# Side-chain replacements in a nanobody directed at a Fido domain protein

The surface that the nanobody covers on its target, a Fido domain-containing protein from Mycoplasmopsis, is built from several helices and short stretches of adjoining loop. Aromatic and aliphatic side chains lie there among lysines, a glutamate and several amides.

The target has the sequence: MNFIKMKRKLMKLNKHLSKLKLKEIIVILSHSSNALEGNSFTLNETRNLFEGNTNNLESKKQSEIIEMNNYKNSIDFIFNNFEKLAINNKTITNLHKIIMYQLLSNNGEFRKHNVRIANSNVLPYDWSVIEYKLNNLNDWYYKTLINCNNDKDKENLIYEYHAKFEKIHPFSDGNGRTGRAIVLLQQFQNNLKFKYIDIKDKKFYIDALEEYQLSGDVNDLNNVFK

The starting nanobody has the sequence: QVQLVESGGGLVQAGGSLRLSCAASGSIDSFQYGGWYRQAPGKQRELVAAIVINGATKYADSVKGRFTISRDNAKNTVYLQMNSLKPGDTAVYYCNLRRPGFGGGGNYWGQGTQVTVSS

Structure prediction before any mutation:
Amino acid sequence: MNFIKMKRKLMKLNKHLSKLKLKEIIVILSHSSNALEGNSFTLNETRNLFEGNTNNLESKKQSEIIEMNNYKNSIDFIFNNFEKLAINNKTITNLHKIIMYQLLSNNGEFRKHNVRIANSNVLPYDWSVIEYKLNNLNDWYYKTLINCNNDKDKENLIYEYHAKFEKIHPFSDGNGRTGRAIVLLQQFQNNLKFKYIDIKDKKFYIDALEEYQLSGDVNDLNNVFK
Amino acid sequence: QVQLVESGGGLVQAGGSLRLSCAASGSIDSFQYGGWYRQAPGKQRELVAAIVINGATKYADSVKGRFTISRDNAKNTVYLQMNSLKPGDTAVYYCNLRRPGFGGGGNYWGQGTQVTVSS
Repeated sequence: MNFIKMKRKLMKLNKHLSKLKLKEIIVILSHSSNALEGNSFTLNETRNLFEGNTNNLESKKQSEIIEMNNYKNSIDFIFNNFEKLAINNKTITNLHKIIMYQLLSNNGEFRKHNVRIANSNVLPYDWSVIEYKLNNLNDWYYKTLINCNNDKDKENLIYEYHAKFEKIHPFSDGNGRTGRAIVLLQQFQNNLKFKYIDIKDKKFYIDALEEYQLSGDVNDLNNVFK
Repeated sequence: QVQLVESGGGLVQAGGSLRLSCAASGSIDSFQYGGWYRQAPGKQRELVAAIVINGATKYADSVKGRFTISRDNAKNTVYLQMNSLKPGDTAVYYCNLRRPGFGGGGNYWGQGTQVTVSS
């Protein structure tokens, strides 16, 4: 085996090991994030879909298959671009465009109407101030980030950002999935451990978001990401 | 491997100016964080100024209004413009660039450049 052929083989092995970690993040987060929004896929069904095994998926709604594949594509986008992306309105709308592809006619566009969150006392901001509120949130994120001294500070910031983002609720639909994709991007950009919300903890997650909106306390939200 | 090259230090009289540069060796896409630190003899290394990818900055109180940090993303270079220099600014100045990475990033330090401010 000549040197060039051996070097290419070693590069493929390293790339494969890196892709195995990314593949598991894709499966876990696509499952958990979509399940939080009512998607019926199990973790194993999600894994089977992404491995190309579609025999067990004939009973699923096409919209649920689209939701899974869109989320996988959003994580691929994050992985390929996290070094050069800034947390800004362009990045947020690009993630939403991918996540809601073929699910929402205004994917990648901020809502131009007011909405209510079902079964919640939290009232999203008026649509006319969305861009202003997001600009301020993103400026606040970076001003706070530059003052973080350790991983705990950065995690607290990311989860507080998430709660503030969900209060703004900038899209007609897909706010939860988009917000959680931003958490992943921020985790990659800050060299943090991957953490996510287990579907078993859905009630704790929803309660933690509401507690933050009422009191400004992020502790419960910090605990629900594992 | 990324290595950082600092330049622009030297000897200057009080009230003078210097511009420090920190360039990353090799081809890299971007840094999320760039910073200048300094260490005077017998003292701990301290943050002087930092800049993040969106342009937000932070300054030590002792340099606020006199020093300006900036970045050139096309050159992967961070600058520190130091005006109205004082003898108390005398130190070795170190560049710090932080690169994110899946499975591990990089926290890169320069070798240091001496800044000496005479009375």

Residues are numbered sequentially along each chain, without an antibody numbering scheme. Of the nanobody's three binding loops, CDR1 meets the target from Phe82 to Leu85, CDR2 lies against target Tyr142 and Ile146, and CDR3 reaches from target Glu83 across Phe188 to Lys21 and Ile25.

Binding has not been measured, and every structure and effect described here is a computed prediction. Each design carries one replacement and is compared with the reference, the best design so far, which is initially the starting nanobody.

## Asp29Ser

Asp29 in CDR1 holds its negative charge near that of target Glu83. With serine in its place, predicted affinity for the target is about the same, and the reference is kept. Ser29 makes no lasting contact. Removing a like charge might be expected to help, so the repulsion is probably weak, perhaps because solvent screens it.

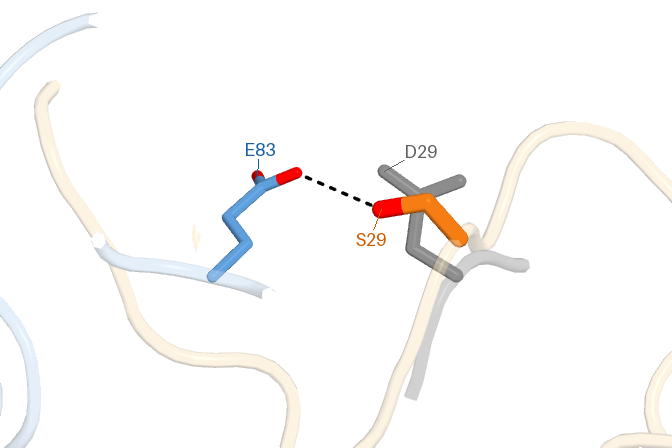
Asp29Ser near target Glu83, with the old side chain in gray, the new one in orange and the target in blue. The close-ups each come from a single predicted structure, whose polar contacts are dashed; the discussion ignores those that don't recur across predictions.

## Pro100Tyr

Pro100 in CDR3 rests against target Phe82, Glu83 and Gln189. Replacing it with tyrosine appears to impair modelled binding severely. The nanobody can no longer be placed reliably on the target, so no new contacts can be assigned. A plausible reading is that the phenol ring is too large for the space that proline occupies.

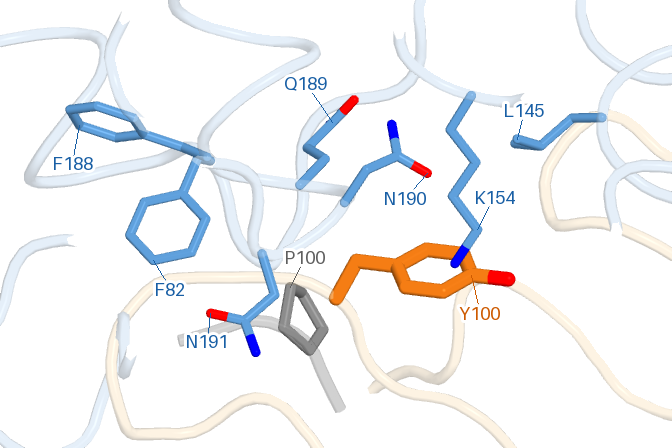
Pro100Tyr among target residues including Phe82, Phe188 and Gln189.

## Asn54Tyr

Asn54 in CDR2 lies against the ring of target Tyr142. In the Asn54Tyr design, predicted recognition of the target is much poorer. The binding orientation becomes uncertain, leaving no evidence that the two rings stack. The site may lack room for a side chain much larger than asparagine.

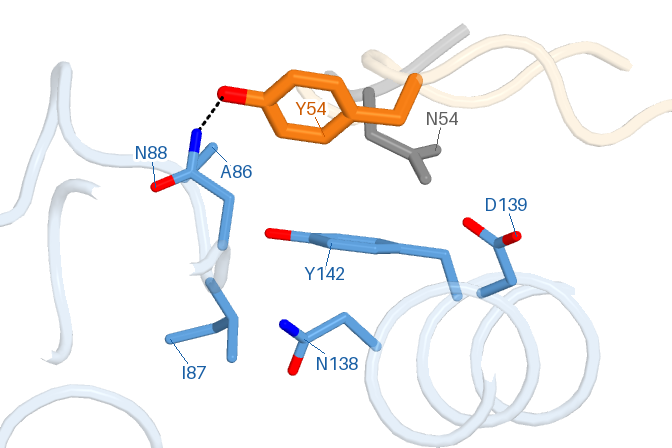
Asn54Tyr with nearby target residues, including Ala86, Asp139 and Tyr142.

## Ala50Val

Ala50 in CDR2, whose methyl group touches target Ile146, is replaced by valine. Of the two designs, the reference is predicted to be the better binder. The variant has no well-defined bound position. Although valine suits an isoleucine partner chemically, its branches may crowd a contact that is already close.

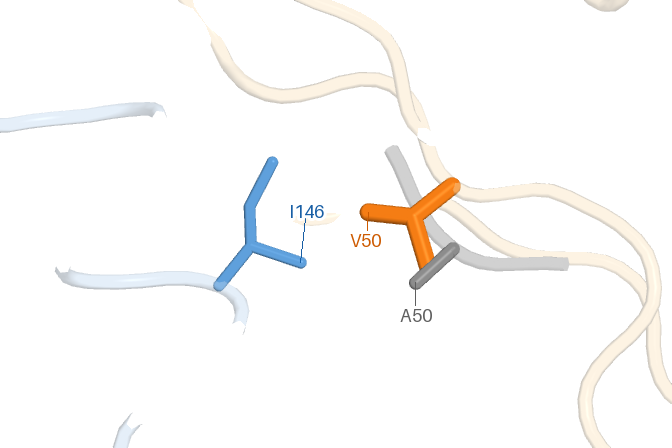
Ala50Val beside target Ile146.

## Asn54Glu

Glutamate now replaces the nanobody's Asn54, the neighbour of target Tyr142. Predicted affinity falls sharply, and the model settles on no dependable arrangement of the complex. The added charge could be repelled by target Asp139, but since neutral tyrosine is also very costly, a need for a short polar side chain is the simpler inference.

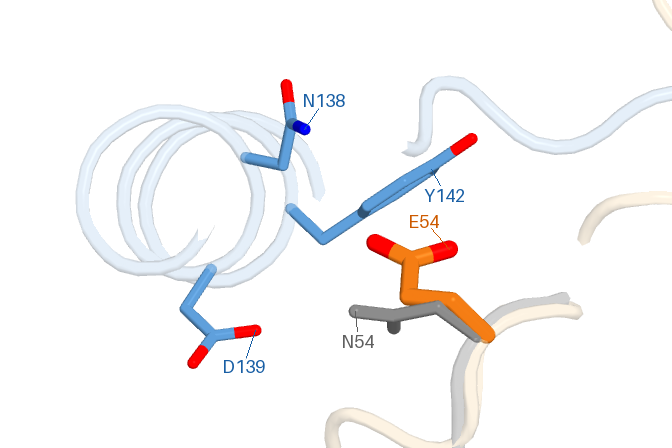
Asn54Glu, laid onto the reference pose, with target Asn138, Asp139 and Tyr142.

## Gly105Ala

Gly105 in CDR3 only grazes target Asn191. Its replacement by alanine appears to weaken computed binding, and the placement of the nanobody becomes doubtful. So slight a contact does not explain the loss. The loop may depend on a backbone conformation that glycine adopts more easily.

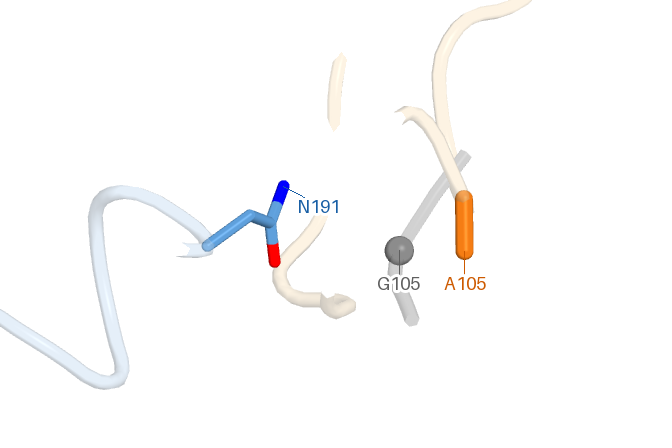
Gly105Ala, superimposed on the reference pose, near target Asn191.

## Ile53Trp

Ile53 in CDR2 makes nonpolar contact with target Ala86 and Tyr142. In the Ile53Trp design, recognition of the target is predicted to be far poorer. The contacts of the tryptophan cannot be established with confidence. It is also hydrophobic, which suggests that the difficulty lies in the size and flat shape of its indole ring.

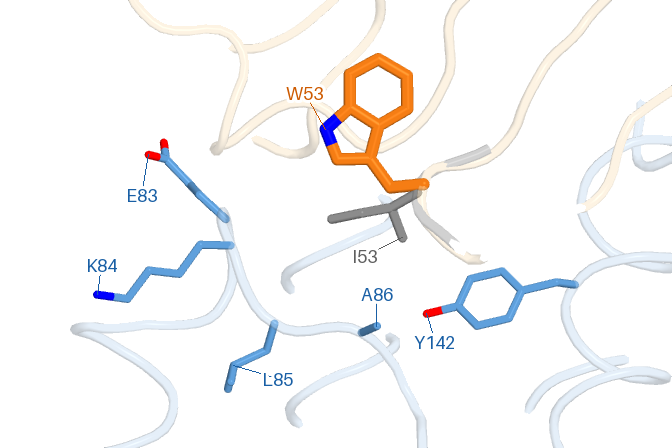
Ile53Trp, laid onto the reference pose, with target Glu83 to Ala86 and Tyr142.

## Arg99Thr

Arg99 in CDR3, which forms a salt bridge with target Glu83, is replaced by threonine. Between this design and the reference, predicted binding favors the reference. No trustworthy bound structure emerges for the variant. Threonine has neither the charge nor the reach of arginine, so loss of the salt bridge is the likely cause.

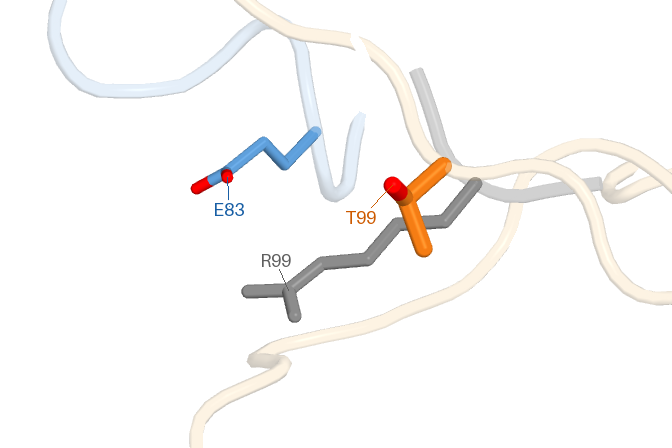
Arg99Thr with target Glu83.

## Ala50Phe

Phenylalanine replaces the nanobody's Ala50, opposite target Ile146. Computed affinity is greatly reduced, and the mode of binding is left unresolved. The penalty grows from valine to phenylalanine, as would be expected if the two proteins approach too closely here to admit much more than a methyl group.

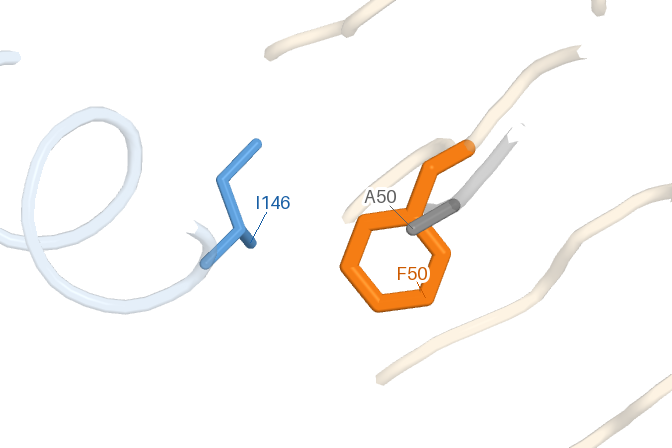
Ala50Phe beside target Ile146.

## Gln32Glu

Gln32 in CDR1 forms hydrogen bonds to the backbone of target Phe82, Glu83 and Leu85, and leans on target Gln189. Glutamate at this position appears to impair predicted binding, with no clear docking geometry. The two side chains have nearly the same shape, but a carboxylate cannot donate hydrogen bonds to backbone carbonyls. That difference, perhaps with added charge near target Glu83, probably accounts for the loss.

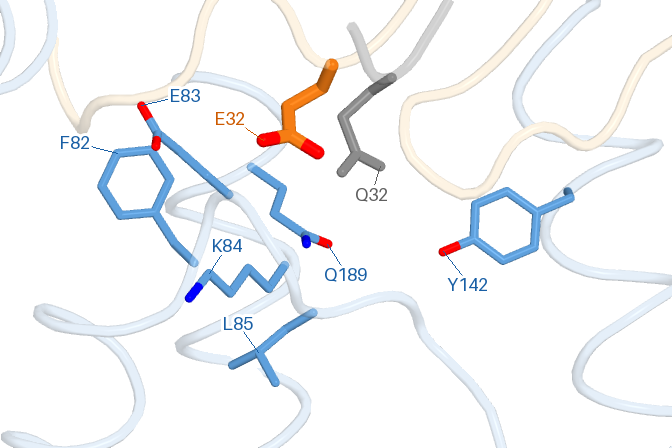
Gln32Glu with target Phe82 to Leu85, Tyr142 and Gln189.

## Pro100Gly

Glycine replaces the nanobody's Pro100, removing the ring that rests on target Phe82, Glu83 and Gln189. In this design, predicted recognition of the target is better, and Pro100Gly is carried forward as the new reference.

Gly100 itself only brushes target Phe82, Phe188 and Gln189, and the gains lie further along CDR3. Gly101 forms a hydrogen bond between its backbone and that of target Phe188, Phe102 reaches target Leu22, and the Gly104 backbone bonds to target Asn191. Glycine probably lets the loop settle against the target in a way that rigid proline and bulky tyrosine do not.

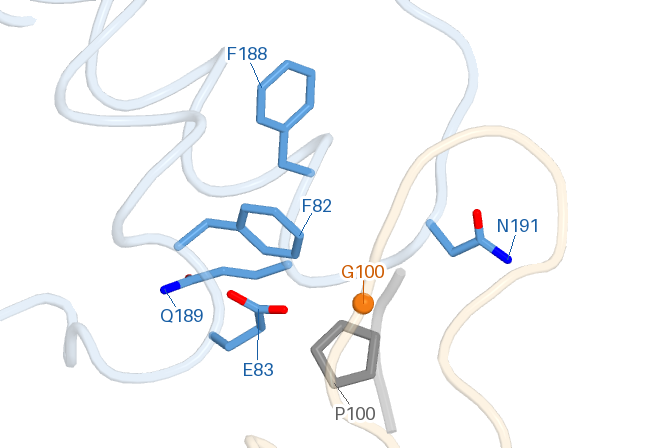
Pro100Gly with target Phe82, Glu83, Phe188, Gln189 and Asn191.

## Ser30Asn

Ser30 in CDR1, which lies against target Lys84, is replaced by asparagine. Of the two designs, the reference is expected to bind better, and serine stays. Asn30 touches the same lysine, so the contacts do not explain the difference.

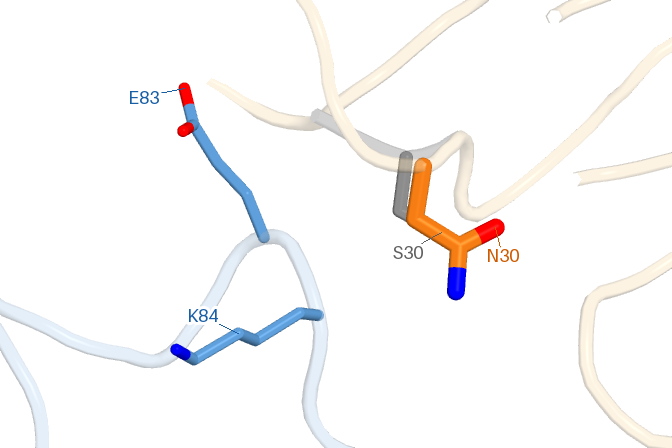
Ser30Asn beside target Glu83 and Lys84.

## Val52Leu

Val52 in CDR2 sits on target Tyr142 and Ile146. With leucine in its place, predicted affinity improves, and the reference now carries both Val52Leu and Pro100Gly.

Leu52 keeps both partners and also reaches target Leu145. Elsewhere, the backbone of nanobody Asp29 gains a hydrogen bond to target Glu83, while nanobody Gly104 loses its bond to target Asn191. The benefit most likely comes from the longer side chain filling the hydrophobic patch more completely.

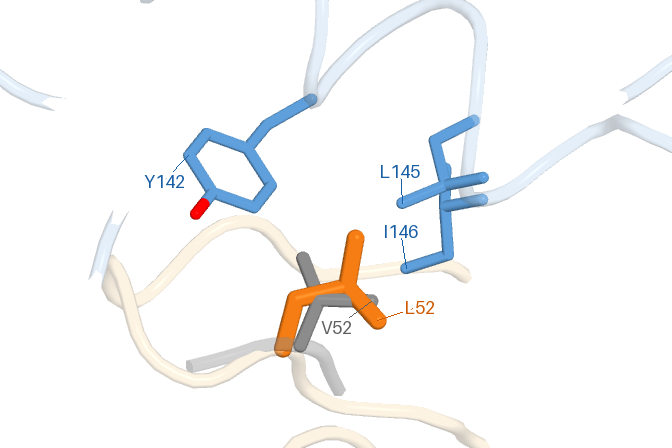
Val52Leu with target Tyr142, Leu145 and Ile146.

## Tyr33Ile

Tyr33 in CDR1 has no persistent contact with the target. Replacing it with isoleucine appears to impair modelled binding greatly, and the reference is unchanged. Ile33 likewise makes no consistent contact, but nanobody Leu52 loses its hold on target Leu145. The effect is therefore probably indirect, with the tyrosine ring helping to position the neighbouring loops.

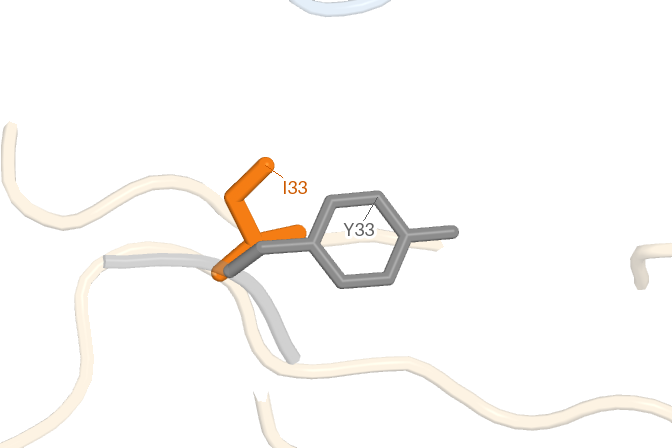
Tyr33Ile, with no target residue close enough to be drawn.

## Ala56Ile

In the reference, Ala56 in CDR2 makes only glancing contact with target Tyr142 and Ile146. In the Ala56Ile design, predicted recognition is essentially unchanged, and alanine is retained. Ile56 lies against target Tyr142, Lys143 and Ile146, while nanobody Ser30 gains contact with target Glu83, including a backbone hydrogen bond. These additions bring no clear benefit, for reasons the contacts do not reveal.

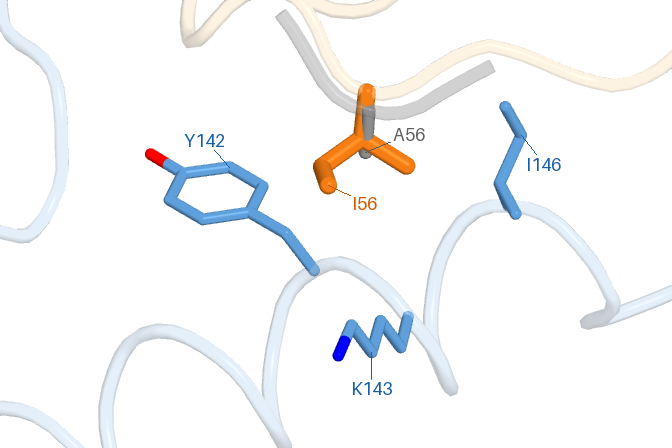
Ala56Ile with target Tyr142, Lys143 and Ile146.

## The final design and the preferences of the target

The best design combines Val52Leu and Pro100Gly. It is predicted to bind far better than the starting nanobody, and its interface is modelled with confidence.

Its sequence is: QVQLVESGGGLVQAGGSLRLSCAASGSIDSFQYGGWYRQAPGKQRELVAAILINGATKYADSVKGRFTISRDNAKNTVYLQMNSLKPGDTAVYYCNLRRGGFGGGGNYWGQGTQVTVSS

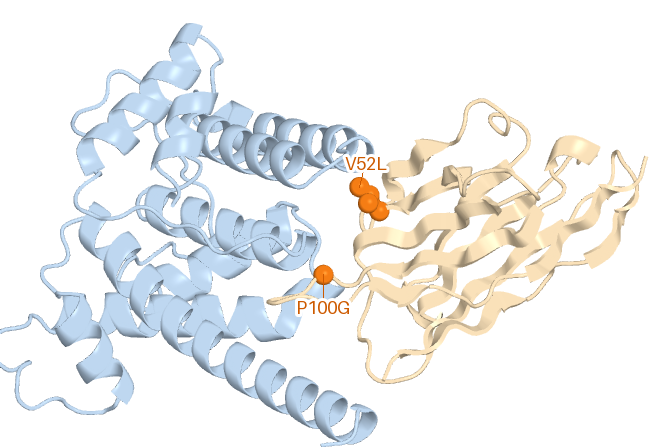
The whole final complex, with the target in pale blue, the nanobody in pale orange and the replaced residues Leu52 and Gly100 as orange spheres.

On the target helix bearing Tyr142, Leu145 and Ile146, the predictions favor CDR2 side chains of closely matched size: alanine at 50, leucine at 52, isoleucine at 53 and asparagine at 54. Large aromatic replacements at 50, 53 and 54 are strongly disfavored, as is glutamate at 54, and even valine is costly at 50. Position 56 accepts either alanine or isoleucine.

Around target Glu83, they favor a hydrogen-bond donor at nanobody position 32 and a long, positively charged side chain at 99. Serine is preferred to asparagine at 30, whereas the charge at 29 seems to matter little.

Near target Phe188 and Asn191, they favor a pliable CDR3 that bonds through its backbone, with glycine at 100 and 105. Nanobody Phe102 covers target Ser18, Lys21, Ile25 and Phe188, and nanobody Lys58 forms a hydrogen bond to target Asn147, although neither is tested by replacement. Nanobody Tyr33 is best kept despite its lack of steady contact. Overall, the predictions favor keeping the polar anchors, freeing the CDR3 backbone and extending modestly toward target Leu145, while avoiding bulk where the fit already appears close.